# Side-chain changes at the interface between a minibinder and a YPEB domain protein

The target was the peptidase propeptide and YPEB domain-containing protein from *Salibacterium*, or possibly one domain of it, with the sequence: MKRWMLIVAVMISVAFPHVGDAESLNEVFLFKATVEADEGTYHWEYNSPDNFEYHVNGKAMHGEKAKQQVEDMYENISLSQDMDKEAIARAFQNAGYEEMSRIDVRWQDENGDLYTWLWDENQE

The starting design was an 88-residue minibinder: QLVKYQAVGYVEYDRNNEPEKLIFMVRPKKKGAALLAEIEVKMPAEELRKFEPEKIDFDAPDDPEAGVRAAEEELRARGLEPKARFAQ

Predicted complex (target, then binder):
């Protein structure tokens, strides 16, 4: 097995499809995602309390535009601890990224627990 | 005088999805705490493949440099030798 997803998570509440809004970005410590696709490589990063980075092919966007991009993507993919890597890939596909080859996501929730996902189009 | 910190470790992968390095993120253990530093730890690739995310809690003076230094000492106590750190 050359590639595998590292998920250390157990879902505690599964009966509530709407437990309120997903954890807001200002409640978590870290959201970091990189998507490699045919049209380019995209990177979104949030570190608490107010550090935002957005890169397209290594070119950084700054300020409110970067914050907006990161907040929008975080809201669109709706992370939860029980998602598997296929769910992560579907979320980015639904957000408009097609022909993806690699997705790397890191999320540290409000309790400090870290979750990681690595999806690769060629992995098994 | 002492406050709580956390060091959370994870593996970074290269473009070929091979494990490249182990990073520990150091923060005060409080809501909204800023990232103080990233500590790179050197480890052979075969050990990196087995590494699972780890959260290390520890106490240190309420001073960012002291917190990061204490994190490095906690790592050394676990046999994890810091290679480099990148302050934030």
């Amino acid at each position: 097995m050359k590639r595998w997803m590292l998920i250390v998570a157990v879902m505690i509440s599964v009966a509530f499809p709407h437990v309120g809004d997903a954890e807001s970005l200002n409640e978590v410590f870290l959201f970091k995602a990189t998507v490699e696709a045919d049209e380019g490589t995209y990177h979104w990063e949030y570190n608490s309390p107010d550090n935002f980075e957005y890169h397209v092919n290594g070119k950084a966007m700054h300020g409110e535009k970067a914050k907006q991009q990161v907040e929008d993507m975080y809201e669109n993919i709706s992370l939860s601890q029980d998602m598997d890597k296929e769910a992560i890939a579907r979320a980015f596909q639904n957000a408009g990224y097609e022909e993806m080859s690699r997705i790397d996501v890191r999320w540290q929730d409000e309790n400090g627990d870290l979750y990681t996902w690595l999806w690769d189009e060629n992995q098994e | 005088q002492l406050v709580k910190y956390q060091a959370v470790g994870y593996v970074e992968y290269d473009r070929n999805n091979e494990p490249e390095k182990l990073i520990f993120m150091v923060r005060p253990k409080k809501k909204g705490a800023a990232l103080l530093a990233e500590i790179e730890v050197k480890m052979p690739a075969e050990e990196l493949r087995k590494f699972e995310p780890e959260k290390i809690d520890f106490d240190a003076p309420d001073d960012p440099e002291a917190g990061v230094r204490a994190a490095e000492e906690e790592l050394r106590a676990r046999g994890l030798e810091p290679k480099a750190r990148f302050a934030q």

The site lay mainly on target β-strands, where hydrophobic Phe29, Leu30, Leu114 and Leu118 sat among charged residues such as Lys32, Glu36, Arg102, Arg106 and Asp113. The binder met it with strands 1, 2 and 4 and adjoining loops.

All structures were modeled, and the effects on binding estimated from them have not been tested experimentally. Each variant was made from the running best and compared with it.

## 1. Val8→Phe

Val8→Phe was predicted to destabilize the complex severely. Valine, in binder strand 1, had rested against target Leu114, whereas the phenylalanine variant could not be placed reliably on the target. The ring may have been too large for the space, and valine was retained.

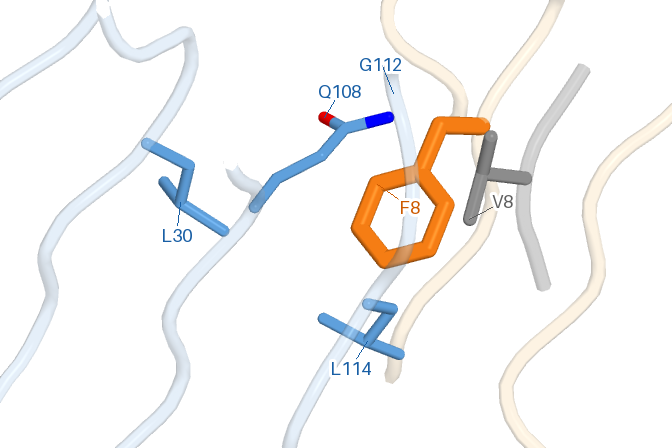
Val8→Phe beside target Leu30, Gln108, Gly112 and Leu114, with the old side chain gray, the new one orange and target residues blue. Here and below, any dashes link polar atoms that lie close in one sampled model; the description keeps to bonds found in a majority of the models.

## 2. Lys83→Ser

Predicted stability was essentially unaffected by Lys83→Ser, which was not kept. Neither side chain at this strand 5 position made sustained contact with the target, so the lost charge probably mattered little to the interface.

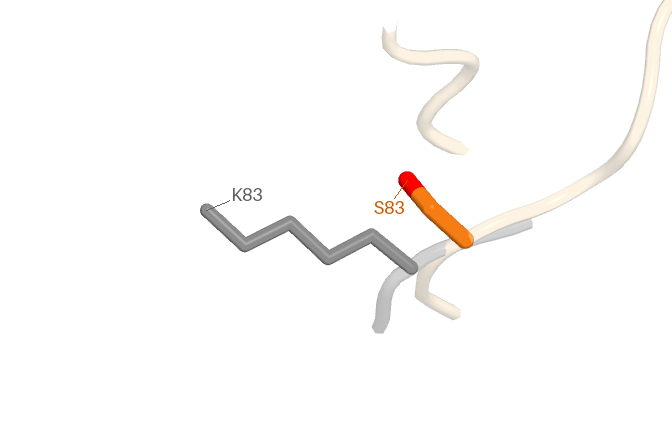
Lys83→Ser, with no target residue near enough to be drawn.

## 3. Gln6→Phe and Gly32→Asn

Together, Gln6→Phe and Gly32→Asn were predicted to stabilize the complex, and both were carried forward. In strand 1, glutamine had only grazed target Phe29, Gln108 and Gly112, while phenylalanine settled against Phe29 and Gly112. Another ring and an exposed glycine backbone are plausible partners for a flat, nonpolar side chain. Loop residue 32 stayed in light contact with target Phe29, Ser48 and Pro49 and now also reached Asn26. This comparison could not separate the two contributions.

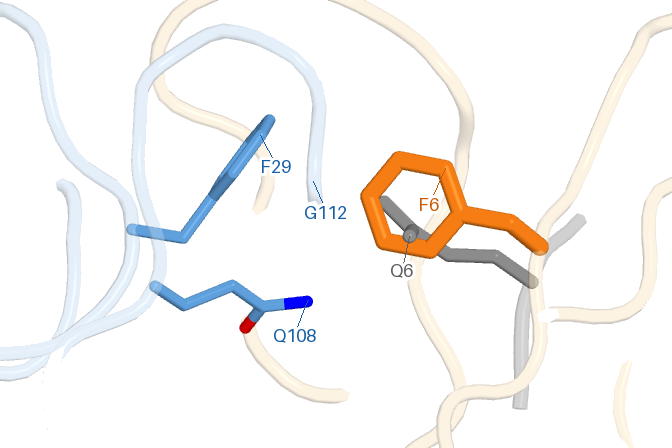
Gln6→Phe with target Phe29, Gln108 and Gly112.

## 4. Phe6→Arg and Arg15→Lys

Combining Phe6→Arg with Arg15→Lys left predicted stability about level, and neither was adopted. Residue 6 exchanged its aromatic packing for a hydrogen bond to the backbone of target Asn111. Loop residue 15 lost its salt bridge to target Glu36, but also a close approach of like charges with target Arg102, to which its backbone now hydrogen-bonded.

Elsewhere, binder Glu12 gained a salt bridge to target Lys32, while binder Met25 left target Leu114 and binder Lys55 lost its bond to Asn111. Gains and losses may have cancelled.

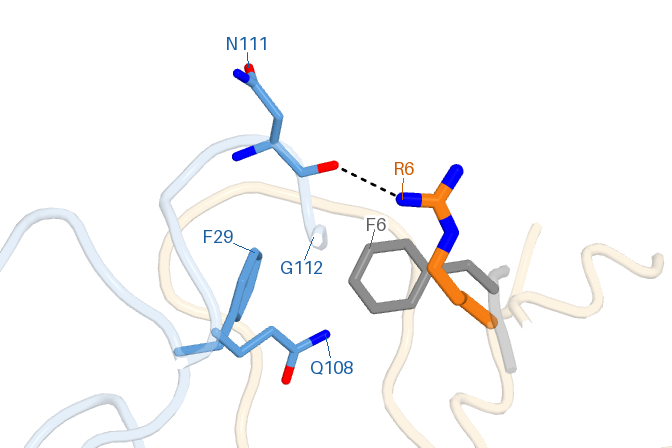
Phe6→Arg with target Phe29, Gln108, Asn111 and Gly112.

## 5. Arg15→Gln and Ala33→Ile

The loop changes Arg15→Gln and Ala33→Ile were predicted to destabilize the complex and were discarded. Neutral glutamine could not maintain the salt bridge to target Glu36. The backbone of Ala33 had hydrogen-bonded to target Ser48, whereas the bulkier isoleucine only brushed Ser48 and Pro49. Binder Met25 also lost target Leu114, and new contacts from binder Lys31 to target Glu27, Phe29 and Glu110 apparently did not compensate. Either change could have been responsible.

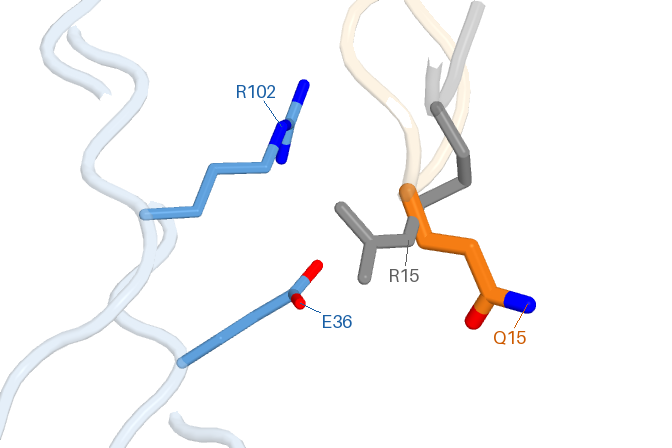
Arg15→Gln with target Glu36 and Arg102.

## 6. Arg15→Lys

On its own, Arg15→Lys made no appreciable difference to predicted stability, so arginine remained. Lysine gave up the salt bridge to target Glu36 and made only marginal contact with target Arg102. The bridge therefore seemed to be worth little, which cast suspicion on Ala33→Ile in variant 5 without isolating it.

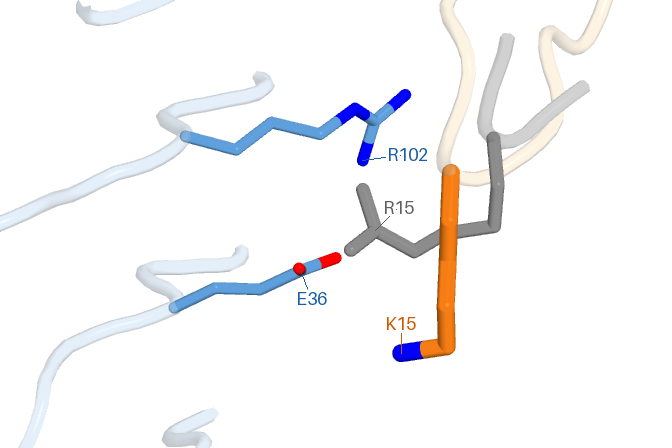
Arg15→Lys with target Glu36 and Arg102.

## 7. Lys55→Tyr

Lys55→Tyr, in strand 4, was predicted to stabilize the complex and entered the running best. Lysine had hydrogen-bonded to the backbone of target Asn111, lain against Gly112 and formed a salt bridge with Asp113. Tyrosine instead leaned on Asp113 and hydrogen-bonded to the backbone of target Leu114, while binder Glu12 gained a salt bridge to target Lys32. A ring tipped with a hydroxyl may suit this stretch because it can both cover surface and bond to exposed backbone.

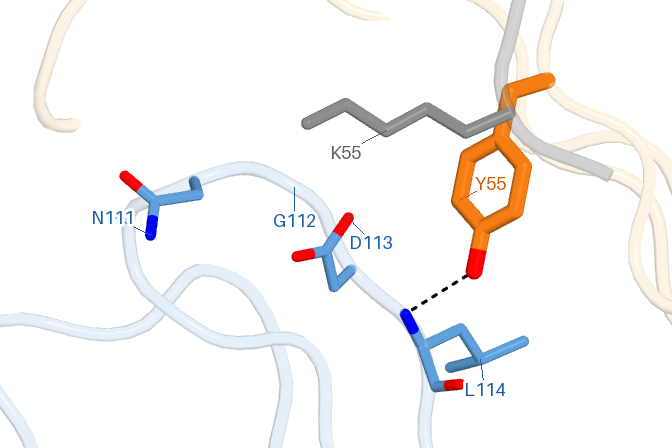
Lys55→Tyr with target Asn111, Gly112, Asp113 and Leu114.

## 8. Asn32→Gly

The reversion Asn32→Gly was predicted to destabilize the complex, so asparagine stayed. Glycine kept the light contacts with target Phe29, Ser48 and Pro49 but not that with Asn26, and binder Asn17 gained packing against target Leu118. Asparagine thus appeared useful in this background, although such small contact differences did not explain why.

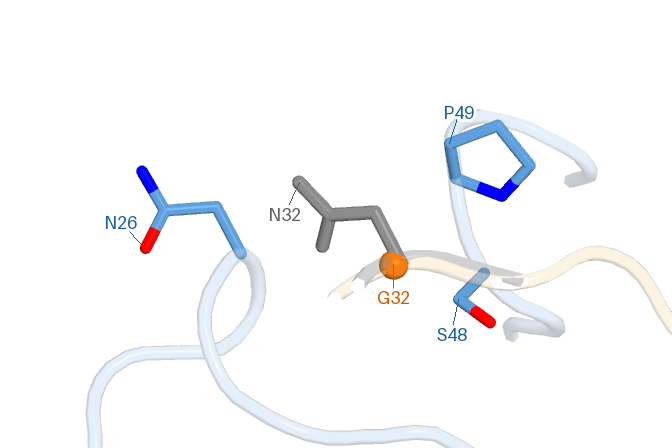
Asn32→Gly with target Asn26, Ser48 and Pro49.

## 9. Ala70→Lys

With Ala70→Lys, the complex was predicted to be about as stable as before, and the running best stood. Neither residue at this helix 2 position engaged the target consistently, so the added charge had no evident partner there.

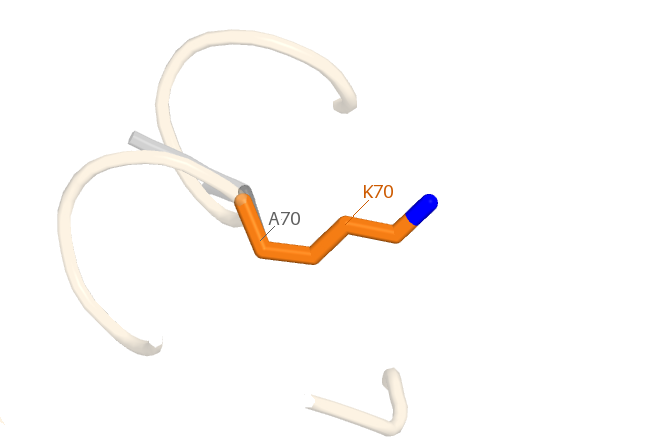
Ala70→Lys, with no target residue close enough to appear.

## 10. Glu18→Lys and Pro53→Gly

Glu18→Lys and Pro53→Gly were jointly predicted to stabilize the complex greatly, giving a new running best. Loop residue 18 had no lasting target contact before or after. In strand 4, Gly53 just reached target Leu114, where proline had made no persistent contact.

Larger differences lay elsewhere. Binder Tyr10 gained packing against target Leu30 and Lys32, as did binder Tyr13 against target Arg106. Meanwhile, the binder lost the salt bridge from Glu12 to target Lys32, the hydrogen bond from Asn17 to target Asp120, and the packing of Tyr55 against target Asp113. Proline fits poorly in most strands, so its removal may have let the sheet settle onto the target, but the charge reversal could also have contributed.

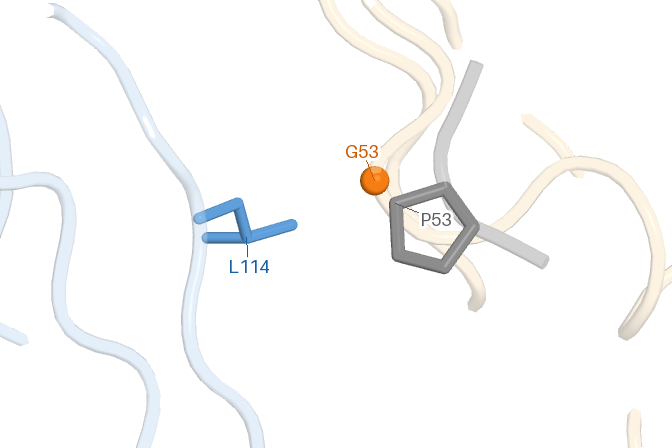
Pro53→Gly with target Leu114.

## 11. Asn32→Gly and Ala34→Pro

Pairing Asn32→Gly with Ala34→Pro was predicted neither to stabilize nor to destabilize the complex, and the pair was dropped. Residue 32 again lost its faint contact with target Asn26, while residue 34 skimmed target Ser48 and Pro49 as before. Proline may have offset glycine's flexibility in this loop, although the background had also changed since variant 8.

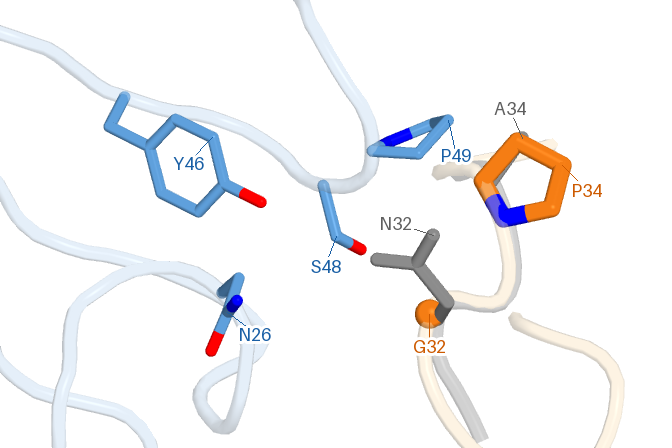
Asn32→Gly and Ala34→Pro with target Asn26, Tyr46, Ser48 and Pro49.

## 12. Tyr10→Trp

Enlarging a strand 1 ring through Tyr10→Trp was predicted to destabilize the complex, and tyrosine was kept. Both residues lay against target Leu30, Lys32, Arg106 and Leu114, but only tyrosine hydrogen-bonded to Lys32. Either the missing bond or a poorer fit of the broader indole could have accounted for this.

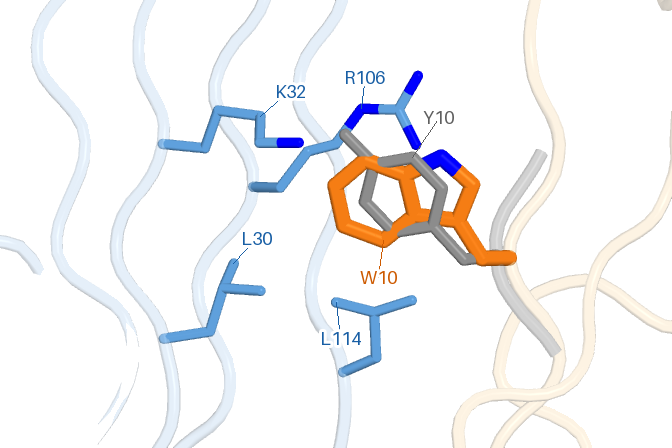
Tyr10→Trp with target Leu30, Lys32, Arg106 and Leu114.

## 13. Arg15→Val

Little change in stability was predicted for Arg15→Val, which was not carried forward. Valine replaced the salt bridge with glancing contacts to target Glu36 and Arg102, and binder Asn17 gained a hydrogen bond to the backbone of target Trp119. As with lysine, the bridge appeared dispensable, perhaps because exposed ion pairs compete with water.

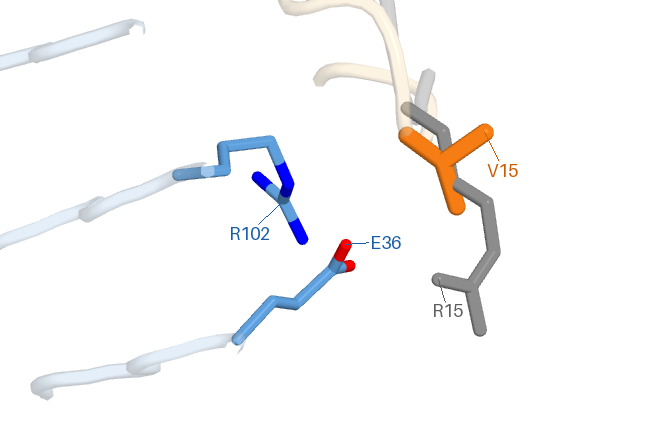
Arg15→Val with target Glu36 and Arg102.

## 14. Met25→Leu

Met25→Leu, in strand 2, was predicted to be roughly neutral, and methionine remained. Methionine had rested on target Leu30, whereas the shorter, branched leucine only grazed Leu30 and Gln108. Close packing here therefore seemed to add little.

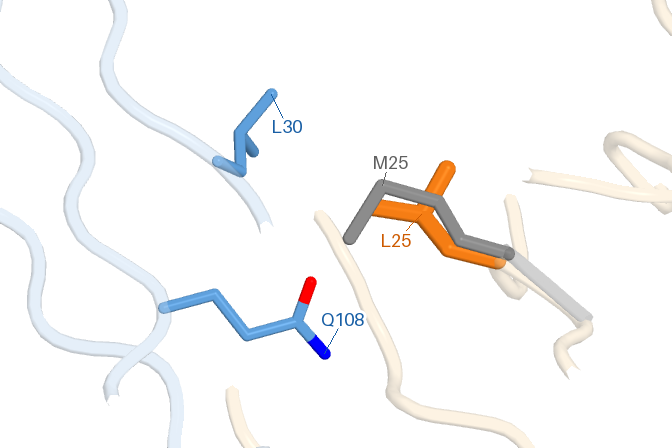
Met25→Leu with target Leu30 and Gln108.

## 15. Asp14→Gln and Asn32→Tyr

Introduced together, Asp14→Gln and Asn32→Tyr were predicted to destabilize the complex severely and were rejected. Both original loop residues had made only slight contacts, Asp14 with target Arg102 and Asn32 with target Asn26, Phe29, Ser48 and Pro49. The variant yielded no dependable binding arrangement. Removing a negative charge near Arg102 or crowding the other loop with a ring might have been the cause, but neither was tested alone.

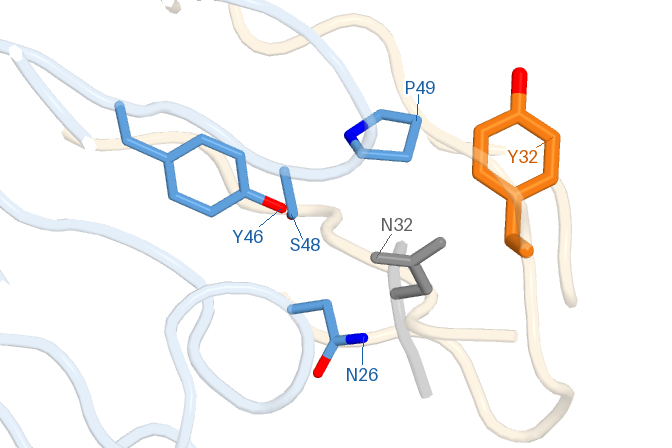
Asn32→Tyr, with the variant superimposed on the earlier design's pose, beside target Asn26, Tyr46, Ser48 and Pro49.

## 16. Tyr10→Phe

Tyr10→Phe left the predicted stability much the same and was not adopted. Phenylalanine preserved the packing against target Leu30, Lys32, Arg106 and Leu114 without the hydrogen bond to Lys32. The hydroxyl thus seemed optional, and the penalty for tryptophan more likely reflected size or shape.

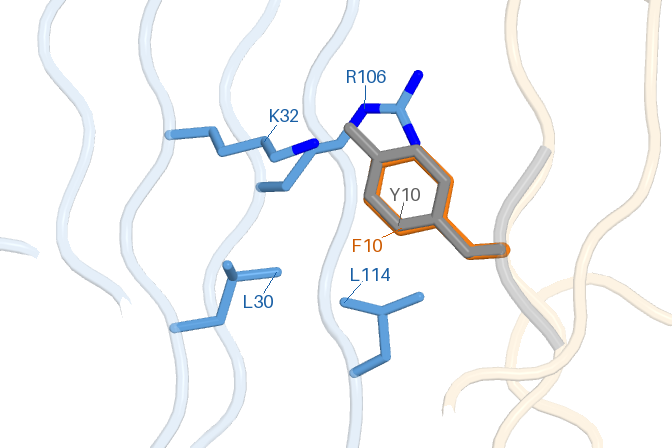
Tyr10→Phe with target Leu30, Lys32, Arg106 and Leu114.

## The resulting design and the preferences of the site

The best design overall was variant 10, with the sequence: QLVKYFAVGYVEYDRNNKPEKLIFMVRPKKKNAALLAEIEVKMPAEELRKFEGEYIDFDAPDDPEAGVRAAEEELRARGLEPKARFAQ

It carried Gln6→Phe, Glu18→Lys, Gly32→Asn, Pro53→Gly and Lys55→Tyr. Its interface was modeled with confidence, and the complex was predicted to be far more stable than the starting one.

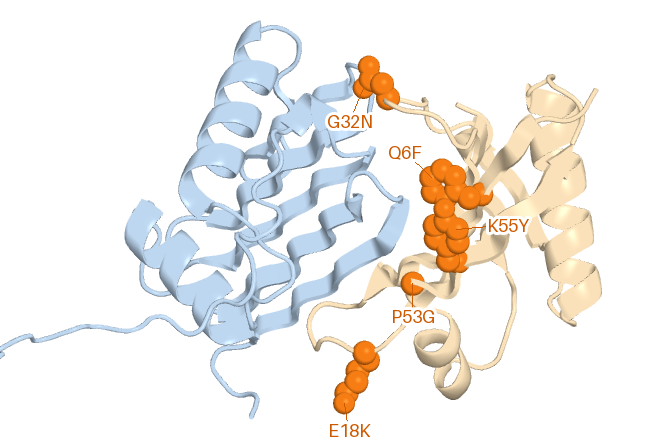
The final complex, with the target pale blue, the binder pale orange and side chains that differ from the start as orange spheres.

The predictions favored a largely nonpolar face on binder strand 1. Phe6 covered target Phe29 and Gly112, Val8 met target Leu114, Tyr10 lay among target Leu30, Lys32, Arg106 and Leu114, and Tyr13 rested on target Arg106 and Leu118. Position 8 suited a compact side chain and position 10 a single aromatic ring. Position 6 was less clearly restricted, since arginine was tolerated alongside Arg15→Lys.

Polar contacts surrounded this face. Binder Arg27 hydrogen-bonded to target Asn47, Ser48 and the Phe29 backbone, and binder Glu52 engaged target Arg106 and Thr116, although neither position was varied. The backbones of binder Val11 and Ala33 bonded to target Arg106 and Ser48, respectively. Tyrosine was favored over lysine at position 55, where it finally lay on target Gly112 and bonded to the Asn111 backbone. Lys18 and Gly53 were favored as a pair, and asparagine was the safest choice at 32. By contrast, position 15 tolerated lysine or valine, 25 tolerated leucine, and the changes at 70 and 83 mattered little.

The predictions argued chiefly against added bulk, namely phenylalanine at 8 and tryptophan at 10. They also disfavored Asn32→Gly alone, Arg15→Gln with Ala33→Ile, and especially Asp14→Gln with Asn32→Tyr.